Designing a minibinder against a Veillonella sensory transduction regulator

The target was a bacterial sensory transduction regulator from Veillonella, possibly a single domain of it: MNKKAEKFDQFLEAGNITNWFVKEEHQDDANSVVYRGHFDVAAQQLPLFVVLDDTVFNLMRLIVTTGAVPEDKREAVVEYLNELNGQFKIFKYYLGAQDHVVYMDISVPSAEDSFNPELLVRLLAEVLEPHLEEFYPNILKKVLGTEVDPTEKVN

The starting design was a three-helix minibinder of 63 residues: NGLTRAERRAATLARIQEHSERFKARLRRMLEQTDDPREREFLARFLEFLDSDPDFIAEFFYD

Predicted complex (target, then binder):
């Protein structure tokens, strides 16, 4: 297991939040460890992956749509993702070129000796969660092709 | 809507800051309630880290 993952495990254990993730260790050249979690937003469960490896990059990836965006909605979705990318410095929204699923990536560069688990958890809990509460419904509207706010319709 | 770009940014920032304060308040309650010395040290250090950069959230927005 890579040293960044060891630090992350120690942080999660000390905070009694190991249950936020299911950990998977990979047998690859970079000694990758994947932490699988989720965000609950607008009655959807969005998969989250934290990928730590021997590189200087630490990836946090959110799967935003449950499947491929319909072809006739892709232009409007991409236009909106571009607007979001232009508002925030760290969120990288994109439509996957092959699977047409919307992803949002946060890449945090740090080597082992500068790796800070507190920063990753701060980004997830303090910024990402409320960001999704505000903006994820707008993405969902573009995917569904409706002007009805998905967060308001369940009654 | 009739809001300017600056007004929308300020409203979004305020919402995220409010969520941040609720998150910190939850952590403070956990710190008050725990009898585990390891968890107590973790929460105290993490709360100190969260308070160490008061502009953290605002720094994420483009002008």
């Amino acid at each position: 297991m890579n040293k960044k993952a060891e630090k992350f495990d120690q942080f999660l254990e000390a905070g009694n939040i190991t249950n936020w993730f299911v950990k998977e260790e990979h047998q690859d050249d970079a000694n990758s460890v994947v932490y699988r979690g989720h965000f609950d937003v607008a009655a959807q469960q969005l998969p989250l992956f934290v990928v730590l490896d021997d590189t200087v990059f630490n990836l946090m990836r959110l799967i935003v749509t449950t499947g491929a965006v319909p072809e006739d909605k892709r232009e409007a979705v991409v236009e909106y993702l571009n607007e979001l990318n232009g508002q925030f410095k760290i969120f990288k929204y994109y439509l996957g070129a092959q699977d047409h699923v919307v992803y949002m990536d946060i890449s945090v560069p740090s080597a082992e000796d500068s790796f800070n688990p507190e920063l990753l958890v701060r980004l997830l809990a303090e910024v990402l969660e409320p960001h999704l509460e505000e903006f994820y419904p707008n993405i969902l509207k573009k995917v569904l092709g409706t002007e009805v706010d998905p967060t308001e319709k369940v009654n | 809507n009739g809001l300017t770009r600056a007004e929308r940014r300020a409203a979004t920032l305020a919402r995220i800051q409010e969520h941040s304060e609720r998150f910190k308040a939850r952590l403070r309650r956990m710190l008050e309630q725990t009898d585990d010395p390891r968890e107590r040290e973790f929460l105290a250090r993490f709360l100190e880290f969260l308070d160490s950069d008061p502009d953290f959230i605002a720094e994420f927005f483009y002008d």

The site centred on the target's helical stretch from E118 to F135, where hydrophobic side chains alternate with charged ones. It was flanked by target residues F11 to G15 and by the segment G86 to I90. All structures here were computed, and every outcome came from how a structure prediction model rated the interface, with nothing measured.

1. The first design changed I16→V, F56→Q and Y62→T, and was predicted to bind far more weakly than the start. Binder I16 had rested against target P130, F56 against L119, R122, L123 and V127, and Y62 along G86 to K89. The variant could not be placed reliably, perhaps because smaller or more polar side chains weakened all three patches at once.

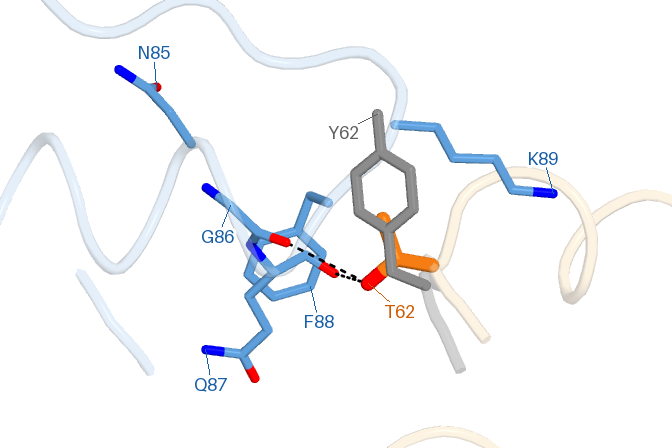
Y62→T beside target N85 to K89, with the old side chain in gray, the new one in orange and the target in blue. Throughout, dashed lines are the polar contacts of just the one model drawn; only those that persist from model to model count as bonds in the text.

2. L50→D with F60→D was predicted to be severely damaging. Binder L50 had lain against target R122, while F60 covered I90, L123 and V127. No dependable binding mode emerged. Aspartate is costly to remove from water, so it probably made a poor substitute against these largely nonpolar surfaces.

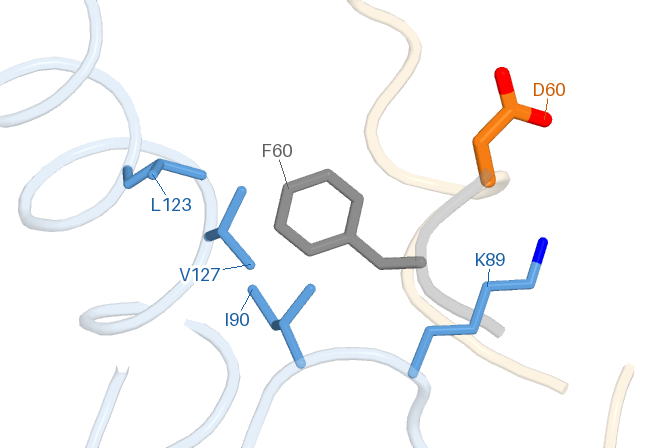
F60→D near target K89, I90, L123 and V127.

3. R38→K and F49→I were expected to reduce affinity sharply. Binder R38 had no lasting contact, whereas F49 lay across target E118, L119 and R122. The variant's position was uncertain. A short, branched isoleucine may have failed to cover what the flat ring had covered.

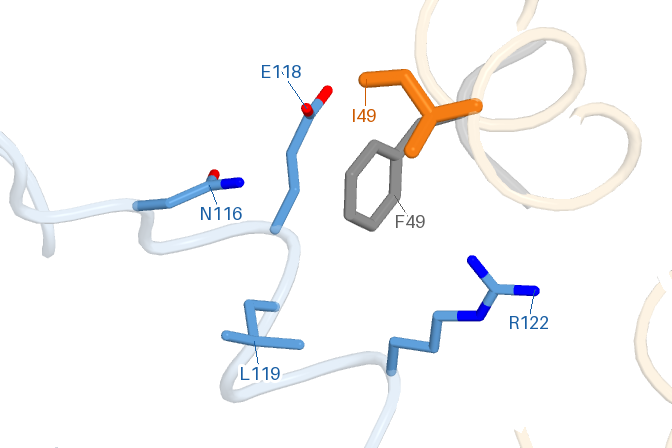
F49→I near target E118, L119 and R122, with the variant overlaid on the earlier design's pose.

4. With F49→Y, L50→E and F56→Y, predicted binding was much weaker. All three original side chains had touched target R122, and the model now found no convincing arrangement. Glutamate might seem a natural partner for arginine, but it may have disrupted a hydrophobic cluster here. Its effect could not be separated from those of the tyrosines.

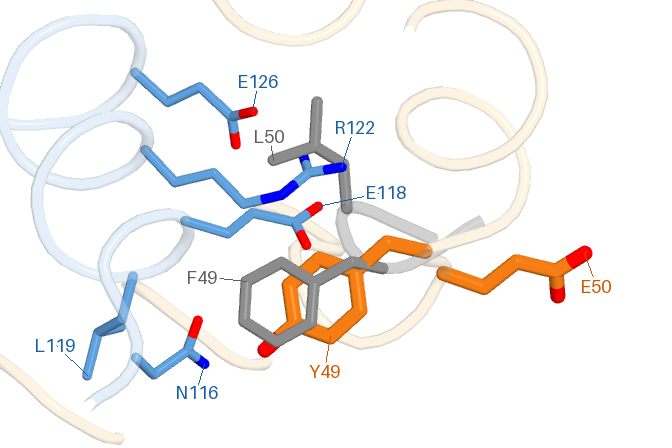
F49→Y and L50→E near target E118, L119, R122 and E126.

5. E39→N with F49→Y was predicted to be advantageous, and this became the best design so far. Binder Y49 kept the contacts with target E118, L119 and R122, including a backbone hydrogen bond to R122. N39 brushed target A14, G15 and N16, where glutamate had grazed only A14. Removing a negative charge near an acidic target may have helped, but such similar contacts did not explain the gain.

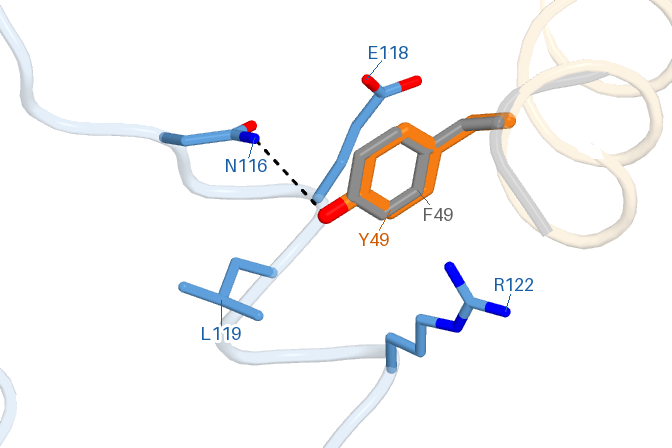
F49→Y beside target N116, E118, L119 and R122.

6. Next came Y49→F and Y62→F, which together were expected to reduce affinity greatly. Each change removed only a hydroxyl. Binder F49 still met target E118, L119 and R122, and F62 still followed G86 to K89. The contacts offered no reason for the drop, and either change could have been responsible.

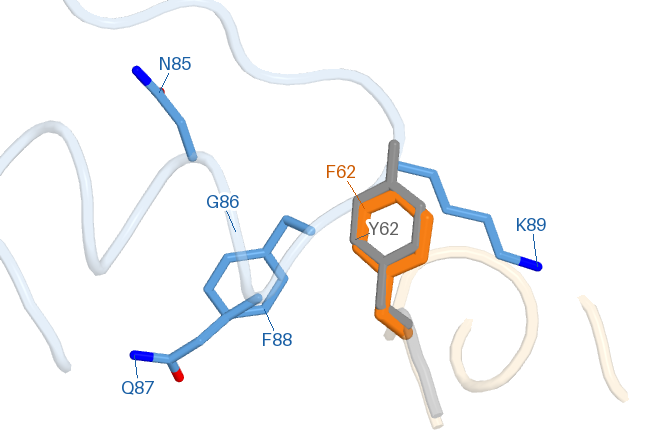
Y62→F alongside target N85 to K89.

7. For R15→K and Y49→A, predicted binding was far weaker. Binder R15 had formed a salt bridge with target E134, and Y49 had covered E118, L119 and R122. The variant had no trustworthy placement. Lysine preserves the charge while alanine removes the whole ring, making position 49 the likelier cause.

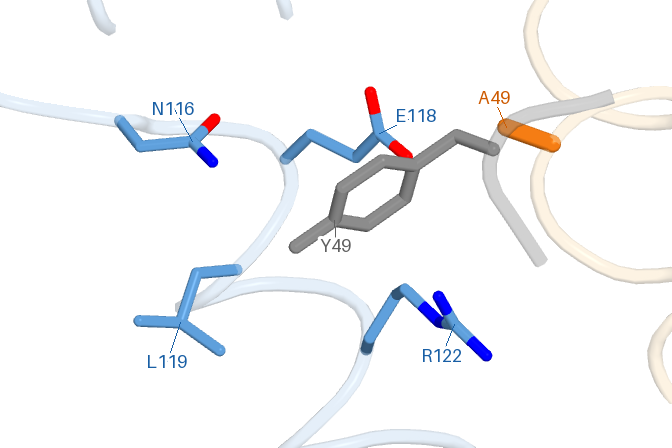
Y49→A near target E118, L119 and R122.

8. N1→S, F23→Y and A44→I were expected to enhance affinity, and all three were carried forward. Binder positions 1 and 44 made no stable target contact before or after, and Y23 touched target A125 as phenylalanine had. Elsewhere, binder H19 reached target E126 and R38 gained a salt bridge with E13. The benefit may therefore have been indirect, through a small adjustment in fit.

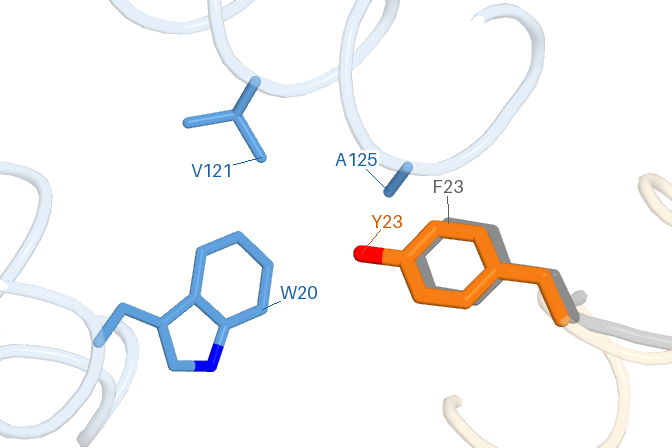
F23→Y near target W20, V121 and A125.

9. The combination F42→G, F56→Y and E59→D was predicted to be highly damaging. Binder F42 had covered target F11, A14 and G15, but glycine only skimmed A14. Neighbouring R38 lost its salt bridge, and N39 lost a hydrogen bond it had by then formed to the target's A14 backbone. Y56 no longer touched target L123, while D59 kept the backbone bond to K89. A new hydrogen bond from binder Y49 to target N116 apparently could not compensate. Glycine, which also destabilizes helices, was a plausible culprit.

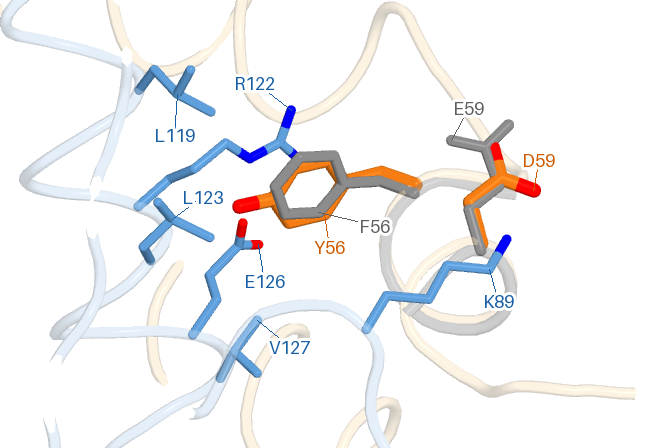
F56→Y and E59→D near target K89, L119, R122, L123 and V127.

10. After N39→L, F60→R and Y62→F, predicted binding fell steeply. Binder L39 touched target G15 but gave up the hydrogen bond to A14. R60 left target L123 and V127 and lost the backbone pairing with K89, while F62 retained only F88. The binder's R38 salt bridge and Y49 backbone bond also disappeared. Placing a charge at a hydrophobic patch probably loosened the binder's C-terminal end.

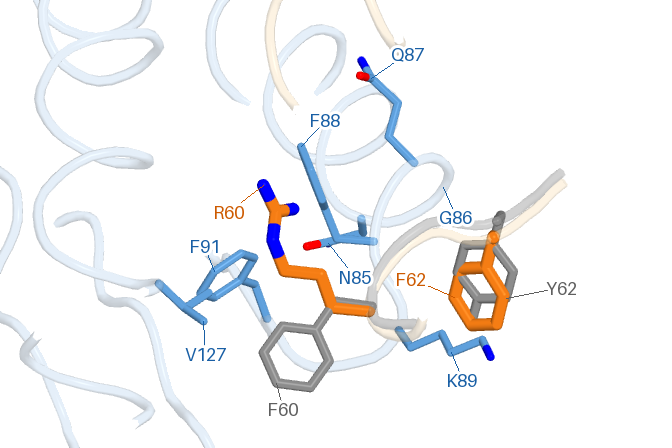
Y62→F and F60→R near target N85 to K89 and V127.

11. I16→F and S20→A gave stronger predicted binding, producing a new best design so far. Binder I16 had touched only target P130, whereas F16 also reached F88, H131 and F135. A20 stayed against target E126 without serine's hydrogen bond. Binder S52 gained a backbone bond to target R122, although H19 lost contact with E126 and F56 with V127. The ring probably filled an underused aromatic pocket, though helix-favoring alanine may also have contributed.

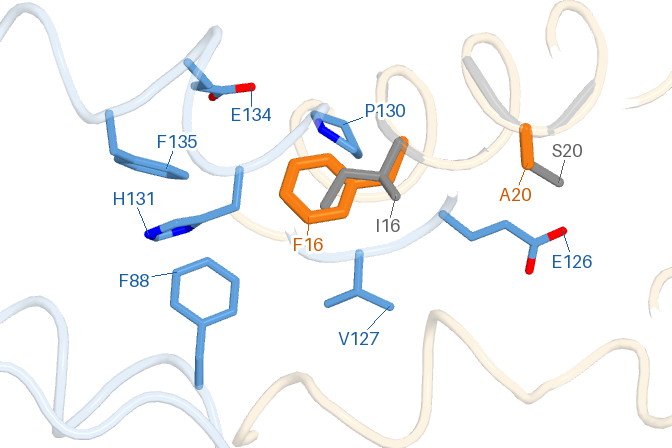
I16→F and S20→A near target F88, E126, P130, H131 and F135.

12. R5→L, R15→W and R38→I were predicted to be very damaging. Binder R5 had only grazed target G86, but R15 and R38 had formed salt bridges with E134 and E13. The model could not settle on a bound position. Hydrophobic replacements cannot pair with these acids, which likely accounted for part of the loss.

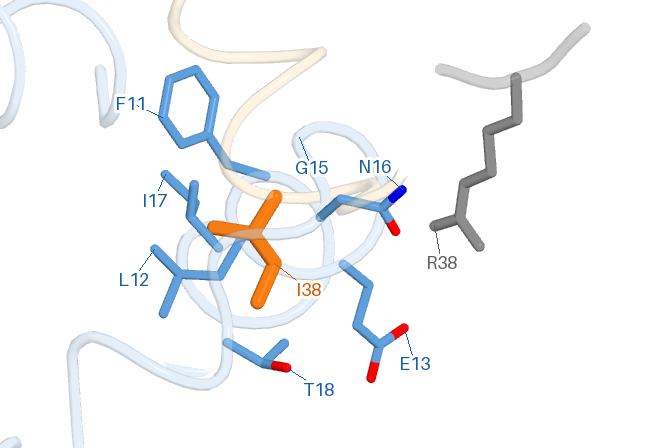
R38→I near target F11, E13, G15 and N16, with the variant superimposed on the earlier design's pose.

13. A11→E with K24→R was predicted to be tolerated, with about the same result, so neither was kept. Binder position 11 stayed clear of the target. Unlike lysine, R24 formed a salt bridge with target E126, but it also approached the positive R122, so attraction and repulsion may have cancelled. Binder H19 gained a hydrogen bond to target E129, and D53 replaced S52 in bonding to R122.

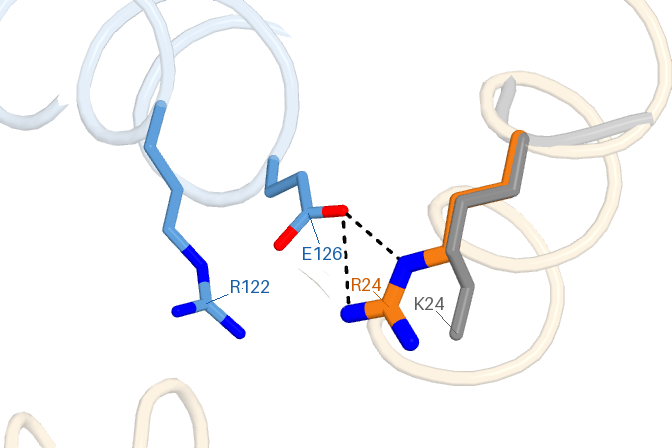
K24→R beside target R122 and E126.

14. Pairing K24→R with E59→S left predicted binding essentially unchanged, and the best design so far stood. Binder R24 again met both target E126 and R122, and S52 lost its bond to R122. S59 preserved the hydrogen bond to target K89, as expected for a bond made by the binder's backbone.

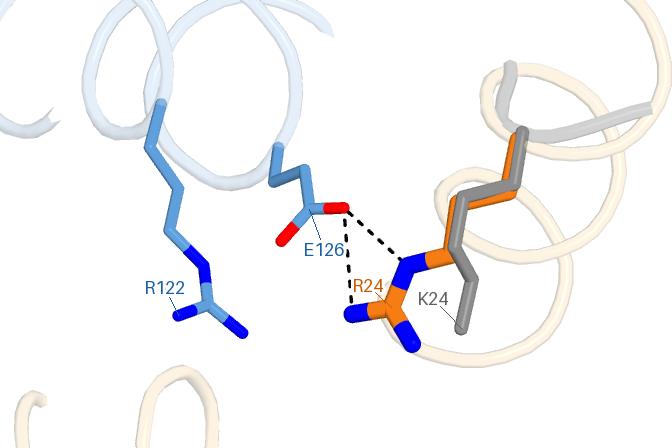
K24→R with target R122 and E126.

15. F16→H and A20→Q were expected to reduce affinity substantially. Binder H16 kept target P130 but lost F88, H131 and F135. Q20 added a hydrogen bond to target E126, while I57 lost touch with that residue and F56 regained V127. Filling the pocket seemed to matter more than bonding to E126, with histidine probably too small and polar for the job.

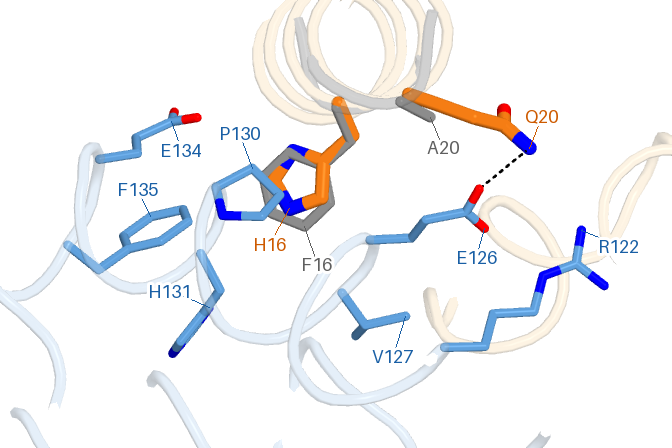
F16→H and A20→Q near target E126, P130, H131 and F135.

16. Predicted binding was much weaker with F42→M and Y49→F. Binder M42 touched target Q10, F11 and A14 but no longer G15, and F49 kept the tyrosine's contacts. Binder N39 lost its hydrogen bond, R38 left target A14 and F16 left F135, although R45 gained a salt bridge with E118. Methionine may have supported this edge less well than a rigid ring. Y49→F had also featured in design 6, hinting that the hydroxyl mattered.

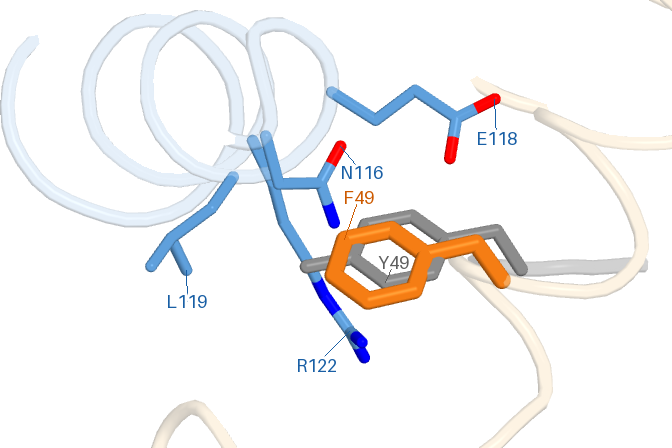
Y49→F beside target N116, E118, L119 and R122.

17. F16→Y, R38→K and R45→Q were predicted to be damaging, though more moderately. Binder Y16 formed a hydrogen bond with target H131 but lost F135, and K38 lacked the salt bridge with E13. Position 45 only brushed target E118 with either side chain. A hydroxyl in the pocket and the missing charge pair were both possible causes.

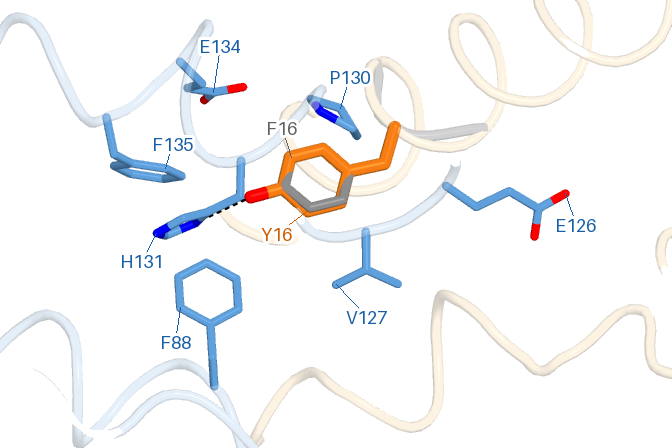
F16→Y near target F88, P130, H131 and F135.

18. F46→L with F60→D was expected to reduce affinity drastically. Binder F46 had contacted target F11, E118 and V121, and F60 had covered I90, L123 and V127. No reliable complex was obtained. As in design 2, aspartate probably suited that hydrophobic patch poorly, and the smaller leucine may have added to the loss.

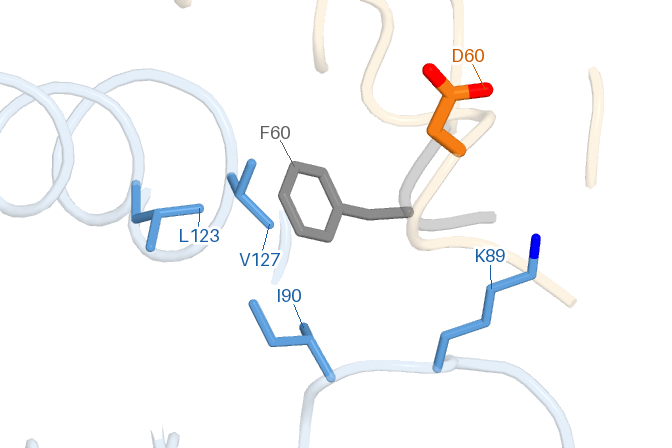
F60→D beside target K89, I90, L123 and V127.

Design 11 was the best overall, with a confidently modelled interface and far stronger predicted binding than the start. It carried N1→S, I16→F, S20→A, F23→Y, E39→N, A44→I and F49→Y: SGLTRAERRAATLARFQEHAERYKARLRRMLEQTDDPRNREFLIRFLEYLDSDPDFIAEFFYD

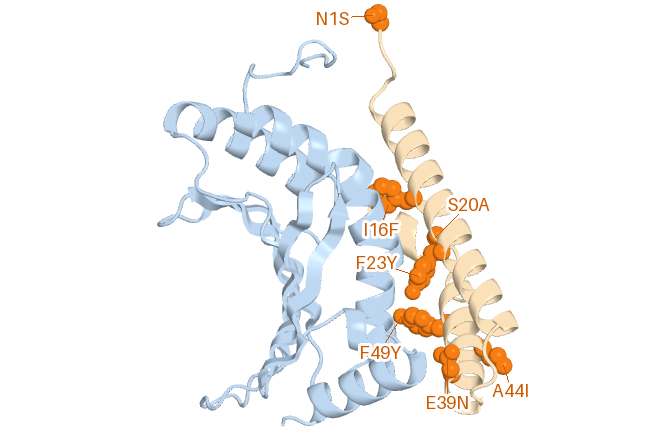
The final complex, with the target in pale blue, the binder in pale orange and the side chains that differ from the start as orange spheres.

Because changes always came in groups, the preferences at single positions were inferences. The predictions favored broad aromatic coverage: binder F16 in the pocket of target F88, P130, H131 and F135, F42 and F46 around target F11, and F56 and F60 over target L119, L123 and I90. They favored Y49 and hydrophobic L50 beside target R122, and Y62 along the target's G86 to K89 segment, where the binder's backbone supplied hydrogen bonds.

Around this core, the predictions favored arginine at binder positions 15 and 38 to pair with target E134 and E13, asparagine at 39 near the A14 backbone, and a small residue at 20. Binder positions 11, 24 and 59 appeared more permissive. The changes to avoid, on these predictions, were shrinking the aromatic side chains, placing charges at 50 or 60, and giving up hydrophobic contact for an extra hydrogen bond.